Nanobody replacements at a helix and strand of prefoldin subunit 6

A lone tyrosine on a β-strand marks this site on an arthropod's probable prefoldin subunit 6. Beside the strand runs a helix that mixes glutamates with aliphatic side chains.

Target: MAENDLSKTTTLRSQLDGQLNENKVVKEELDRLDSSAVVYKLIGPALIKQDFEEARQNVNKRIDYIQQEIKRHEGNIEDVEKKAEEKRESIGKLQQQMQQIMIKQSQESQ

Starting nanobody: QVQLQESGGGLVQAGGSLRLSCAASGSLDGFYSVGWYRQAPGKQREFVAISARWMVVSAGSVKGRFTISRDNAKNTVYLQMNSLEPEDTAVYYCNVVRGSGEYWGQGTQVTVSA

In silico complex, binder last:
Amino acid sequence: MAENDLSKTTTLRSQLDGQLNENKVVKEELDRLDSSAVVYKLIGPALIKQDFEEARQNVNKRIDYIQQEIKRHEGNIEDVEKKAEEKRESIGKLQQQMQQIMIKQSQESQ
Amino acid sequence: QVQLQESGGGLVQAGGSLRLSCAASGSLDGFYSVGWYRQAPGKQREFVAISARWMVVSAGSVKGRFTISRDNAKNTVYLQMNSLEPEDTAVYYCNVVRGSGEYWGQGTQVTVSA
């Protein structure tokens, strides 16, 4: 349960990192360009011309949104990792207890 | 690992058209950003066009004359170049971005004569 949650959350975090990097590439090019650059928004198969400064603001907003989602998922990862560590410690403790019981039973049979 | 191979360059007269192709060795469905850049002799590499999943941007210097597109079934990126001018003479490079990886082709020469 906890390890499946961690794997799912880590996968989502990795997808957000990819999206962040790609939006940053677009931002870097837009920041080097002036208003003579031509920008289109893709809506399905259609290209809709966008105002250059509006397009720059939209890319910044997407980056901000993705960064906020990453921060939220980092909190989720920390919570899941804490639960997983607690469970591993509990299992290890039980395993030690079982081992001592088995050793003691073996010695008593002798 | 992605390998890119550009083609379609050559000699063309001013006012003419060329279509550059960039074949990828892997699926383009996983690429979020594809682009074209160019470098003229003695100049720094210049941005031409980029296509992300939701946005296409082209430089003002090519102002509506060049159109980037892709065909995911063929794993190919295109640059349609119309109304070519001698100032468009350069080596054209395609570029793709996947996650943290960035990949470049070897380039194809475009020469526009007056």

Every structure and binding outcome here is predicted, not measured. Numbering runs sequentially along each chain, without an antibody scheme. Residues belong to the nanobody unless marked as the target's, and each mutant is made from and compared with the baseline, the best design so far.

What does I50V do in CDR2, where Ile50 only grazes target Val25?

Result: The rank is about the same, and the baseline stays. Valine grazes the same residue, so the missing methyl group seems to matter little.

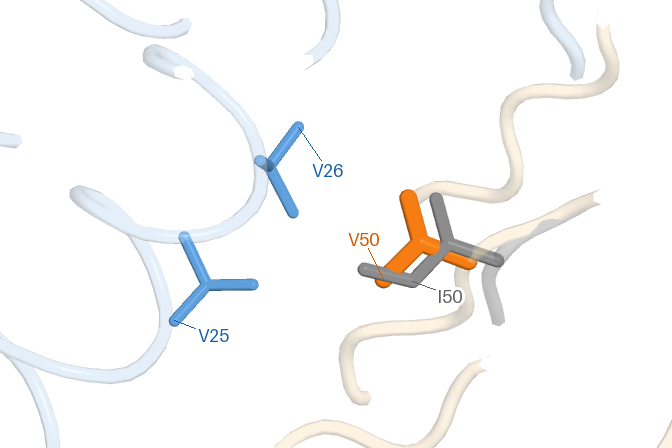
I50V beside target Val25 and Val26, with the old side chain gray, the new one orange and target residues blue. In every panel, a dashed line is a polar contact in that particular model; the text goes by what most predictions agree on, which may be fewer bonds.

What about F31L, S33H, V56S and G99S together? Val56 pairs its backbone with target Tyr40 and rests against target Leu42; the other three skim the helix.

Result: Predicted binding is weaker. His33 reaches target Glu22 and Val25, but positions 31 and 99 disengage, and Ser56 keeps only the backbone bond. Lost nonpolar contact may contribute.

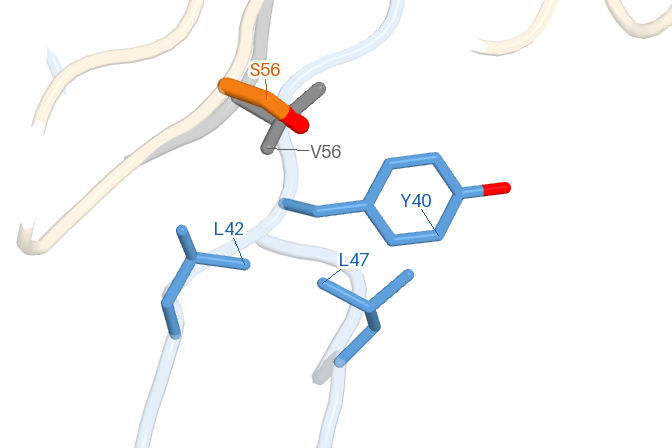
V56S with target Tyr40, Leu42 and Leu47.

How does S33A fare in CDR1, where Ser33 lightly brushes target Val25?

Result: It ranks higher and becomes the baseline. Ala33 settles against that valine, whose nonpolar surface probably suits a methyl group better than a hydroxyl.

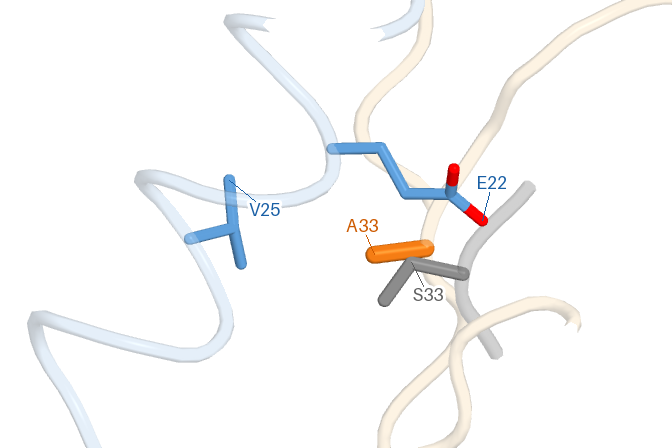
S33A with target Glu22 and Val25.

What follows from A52R, R53K, G99E and S100R? Ala52 and the Arg53 backbone contact target Glu22, the Gly99 backbone bonds to target Asn21, and Ser100 has no regular partner.

Result: The mutant ranks lower. Arg52 forms salt bridges with target Glu22 and Glu29, but both backbone bonds disappear, as do the contacts of framework Tyr37 and Phe47 with target Glu29. The new ion pairs may not repay those losses.

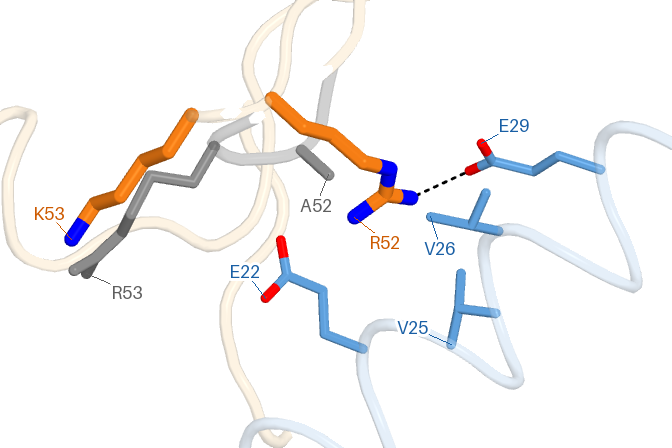
A52R and R53K with target Glu22, Val26 and Glu29.

Do F31D, Y32I, I50L and A59G change anything? Phe31 lies against target Gly18 and Gln19, while the others make only marginal contact.

Result: Predicted binding holds level, and none is kept. Leu50 meets target Val26, while Asp31 sits near the like charge of target Glu22, so a gain and a cost may cancel.

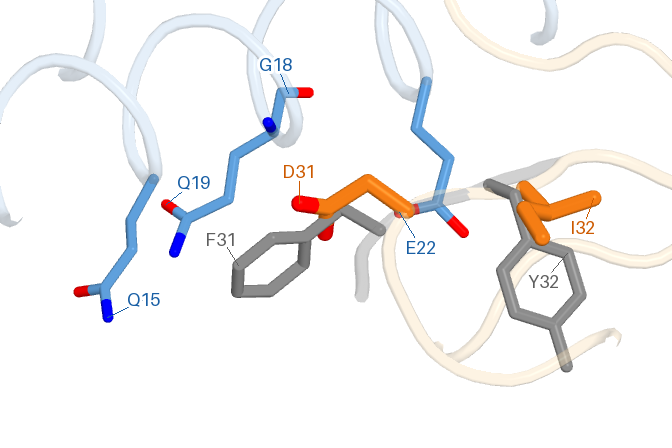
F31D and Y32I with target Gly18, Gln19 and Glu22.

What happens with A33S, V34A, M55K and S58Y? Ala33 touches target Val25, Val34 has no lasting contact, Met55 lies among target Val39, Ala55 and Val59, and Ser58 pairs backbones with target Val38.

Result: The modelled interface deteriorates sharply. The nanobody docks differently, with Lys55 against target Ile77 and salt-bridged to target Glu81. A charge may be unwelcome in methionine's nonpolar niche, though the helpful Ala33 is also gone.

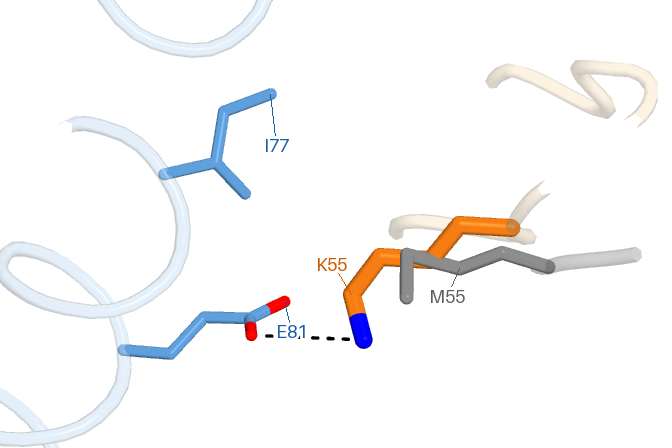
M55K with target Ile77 and Glu81, the old binder laid onto the new pose.

And M55L with S58V, at that same niche and backbone pairing?

Result: The rank hardly moves, so the baseline stands. Leu55 retains only target Val39, while Val58 keeps the pairing, as suits a bond that uses no side-chain atoms.

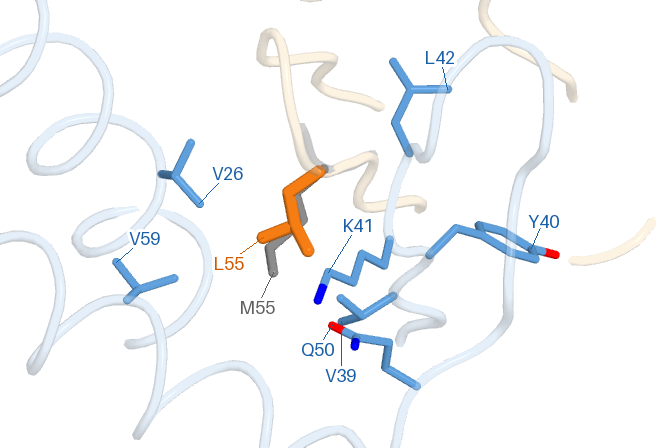
M55L with target Val39, Leu42 and Val59.

What does G99D do in CDR3, where the glycine backbone bonds to target Asn21?

Result: Predicted binding is much the same, and glycine stays. Asp99 loses the bond, which suggests that it contributes little.

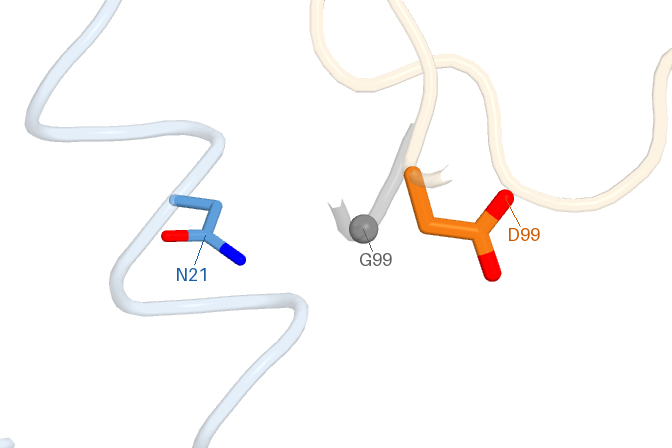
G99D with target Asn21.

How do W54G and V57N fare? Trp54 contacts target Asn23, Val59 and Arg62 and pairs backbones with target Leu42; Val57 sits against target Leu30 and Val39.

Result: This is a far poorer predicted binder, and it cannot be reliably placed on the target. Removing two hydrophobic side chains probably strips the core of the interface, though their shares cannot be separated.

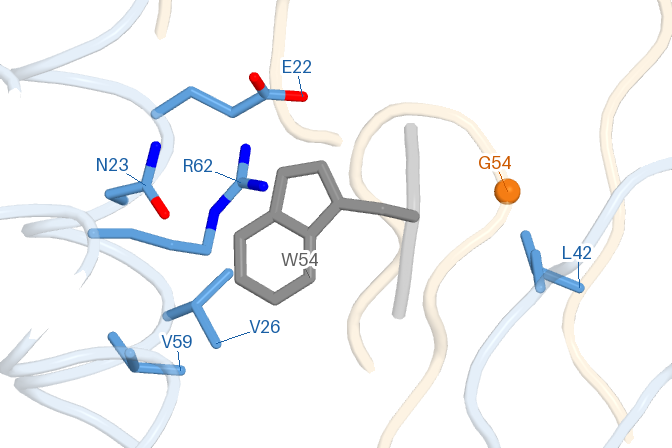
W54G laid onto the earlier design's pose, with target Asn23, Leu42, Val59 and Arg62.

What comes of A52V and V97R, where Ala52 touches target Glu22 and Val97 touches target Val25?

Result: The modelled interface improves, and both join the baseline. Val52 adds target Val26. Arg97 keeps the old contact and forms salt bridges with target Glu28 and Glu29, despite nearby target Arg32. Fuller packing, charge pairing or both may be responsible.

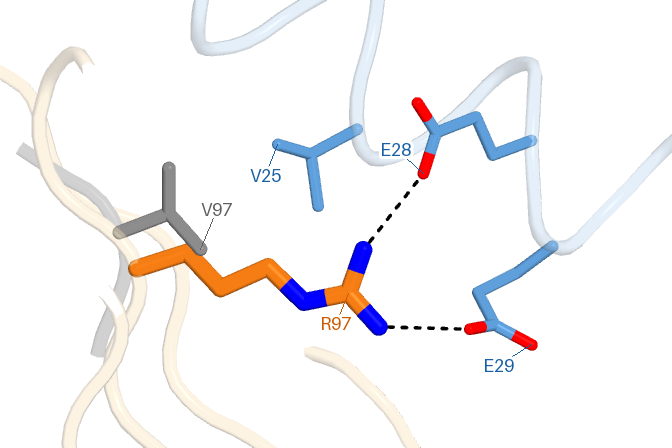
V97R with target Val25, Glu28 and Glu29.

What does S58Y do alone, at the backbone pairing with target Val38?

Result: It ranks about level and is not kept. Tyr58 preserves the pairing and leans on target Tyr40, for no evident gain. It therefore seems an unlikely cause of the earlier change in docking.

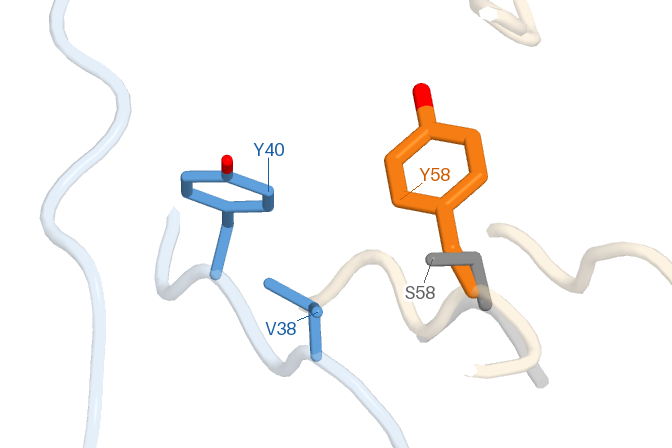
S58Y with target Val38 and Tyr40.

What about V56A and G99N? Val56 lies against target Tyr40 and Leu42, and Gly99 now just brushes target Asn21.

Result: Predicted binding is similar, leaving the baseline in place. Asn99 meets target Asn21. Ala56 keeps its backbone bond and, unlike serine earlier, still touches target Leu42, so a small nonpolar group may suffice.

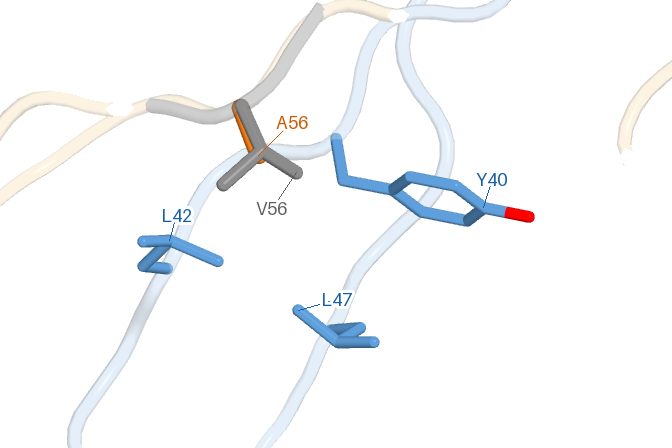
V56A with target Tyr40, Leu42 and Leu47.

How does CDR2 respond to R53Y, M55G, V56I and S58Y? The Arg53 backbone bonds to target Glu22, Met55 touches target Val39 and Val59, and Val56 and Ser58 pair with the target strand.

Result: Predicted binding is stronger, and all four are carried forward. Tyr53 rests on target Gln19 and Glu22 and hydrogen-bonds to target Asn23. Ile56 reaches target Leu47, Tyr58 meets target Tyr40, and Gly55 makes little contact. Trp54 gains target Val26 and its own bond to target Asn23. A closer fit to the helix may explain the gain, but no single replacement can claim it.

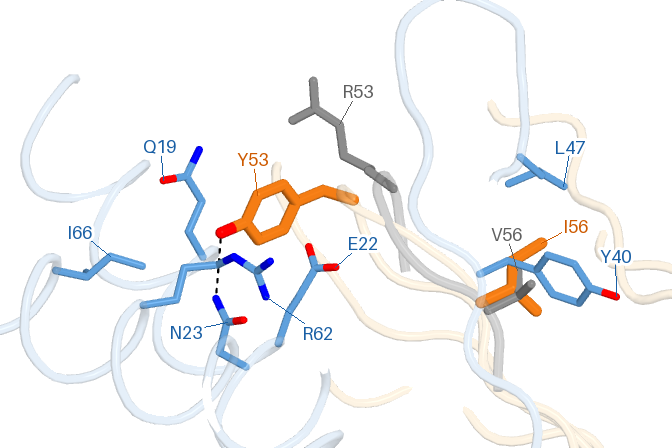
R53Y and V56I with target Gln19, Glu22, Asn23, Tyr40 and Leu47.

Do Y58F and G99E matter, with Tyr58 against target Tyr40 and Gly99 grazing target Asn21?

Result: The rank is essentially unchanged, and neither is adopted. Phe58 makes the same contacts, so the hydroxyl looks dispensable. Glu99 approaches target Asp17 with no clear net penalty for the like charges.

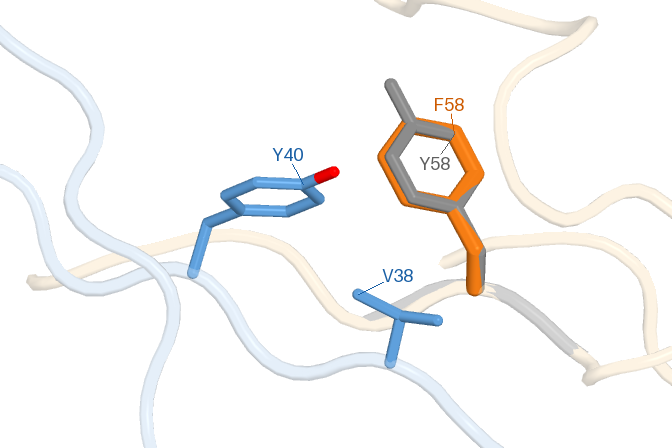
Y58F with target Val38 and Tyr40.

What does W54R do? Trp54 now nestles among target Val26, Val39, Val59 and Arg62, and bonds to target Asn23 and Leu42.

Result: The mutant ranks far lower. Arg54 retains only the backbone bond to target Leu42, and Phe31 loses much of its hold on the helix. This largely nonpolar pocket, already bordered by an arginine, probably suits a broad ring much better than a flexible cation.

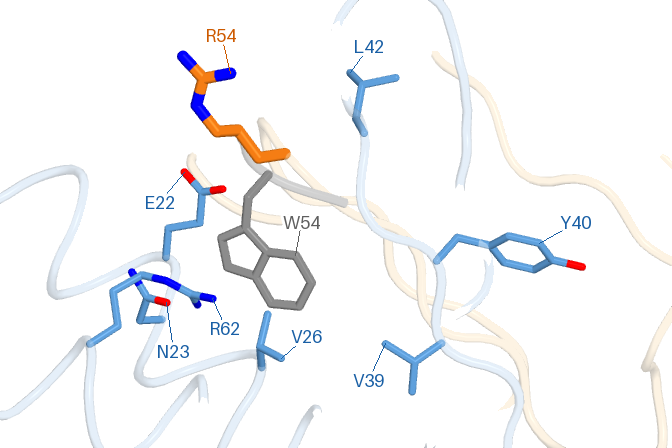
W54R with target Asn23, Val26, Val39, Leu42 and Arg62.

What about F31Y and Y53H? Phe31 covers target Gln15, Gly18, Gln19 and Glu22, and Tyr53 contacts target Gln19, Glu22 and Asn23.

Result: It is a comparable predicted binder, so the baseline remains. Tyr31 adds a hydrogen bond to target Gln19, while His53 trades the bond to target Asn23 for one to target Glu22. Both positions appear to accept another ring.

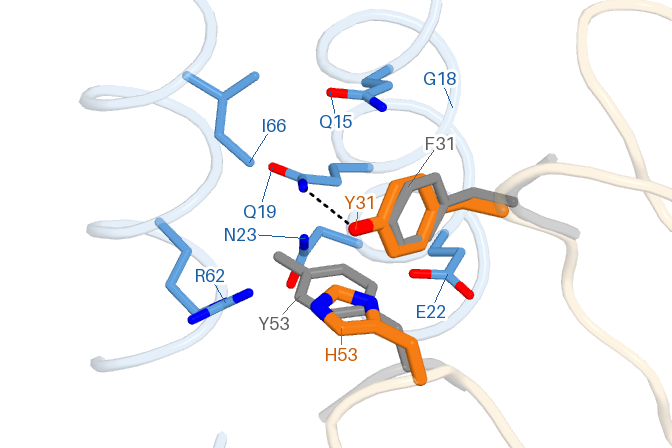
F31Y and Y53H with target Gln15, Gln19, Glu22 and Asn23.

Where do Y32I, V52L, G55N and I56R lead? The Tyr32 backbone bonds to target Glu22, Val52 touches target Glu22 and Val26, Gly55 skims the strand, and Ile56 contacts target Tyr40 and Leu47.

Result: Predicted binding is much weaker. Arg56 keeps the old contacts, Leu52 reaches target Glu29 and Leu30, and Asn55 bonds to target Tyr40 and Gln50, but the nanobody shifts and Phe31 loses most of its partners. Added bulk may push it out of position.

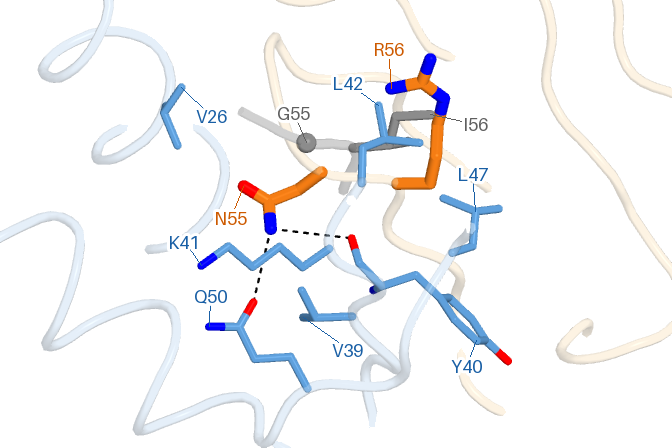
I56R and G55N with target Val39, Tyr40, Leu47 and Gln50.

What is the effect of F31A, Y53V, I56H and V57M? Phe31 and Tyr53 cover the helix around target Gln19, Ile56 touches target Leu47, and Val57 meets target Leu30 and Val39.

Result: The modelled interface deteriorates greatly. His56 and Met57 preserve the old contacts, but Ala31 disengages and Val53 loses target Gln19 and Asn23. Losing both rings is a plausible cause, though neither loss is tested alone.

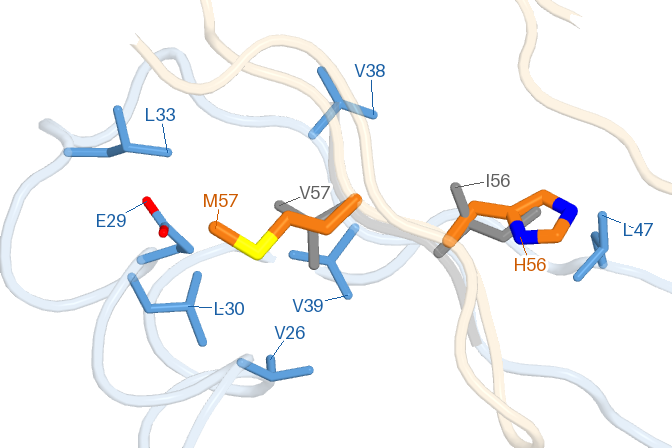
V57M and I56H with target Glu29, Leu30, Val39 and Leu47.

The best design overall carries S33A, A52V, R53Y, M55G, V56I, S58Y and V97R. It ranks far higher than the start, and its interface is predicted with confidence.

Final nanobody: QVQLQESGGGLVQAGGSLRLSCAASGSLDGFYAVGWYRQAPGKQREFVAISVYWGIVYAGSVKGRFTISRDNAKNTVYLQMNSLEPEDTAVYYCNVRRGSGEYWGQGTQVTVSA

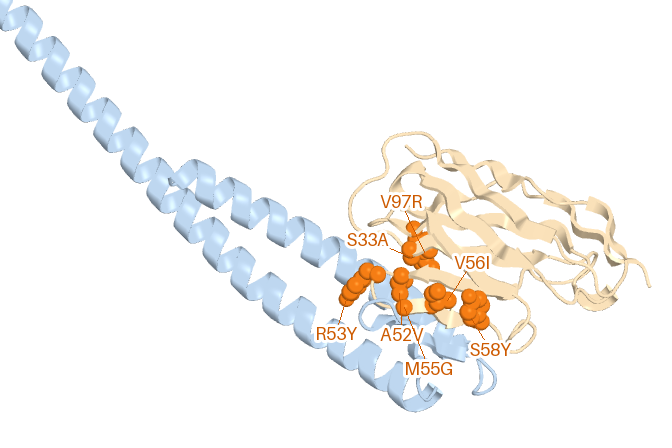
The final complex, with the target pale blue, the binder pale orange and side chains that differ from the start as orange spheres.

The predictions favor a CDR2 whose backbone at positions 54, 56 and 58 pairs with target Leu42, Tyr40 and Val38. Trp54 is the clearest anchor, with nonpolar Val57 nearby, while positions 56 and 58 accept several side chains. Along the helix, they favor alanine at 33 and, on the evidence of combined replacements, rings at 31 and 53, valine at 52 and arginine at 97 facing target Glu28. Framework Tyr37 and Phe47 stay against target Glu29, and positions 50 and 99 appear tolerant.

The predictions argue most clearly against giving up Trp54. Less certainly, they disfavor lysine or asparagine at 55, side chains larger than valine at 52, and removing both rings at 31 and 53. Extra salt bridges or hydrogen bonds do not appear to pay when they come at the cost of the existing fit.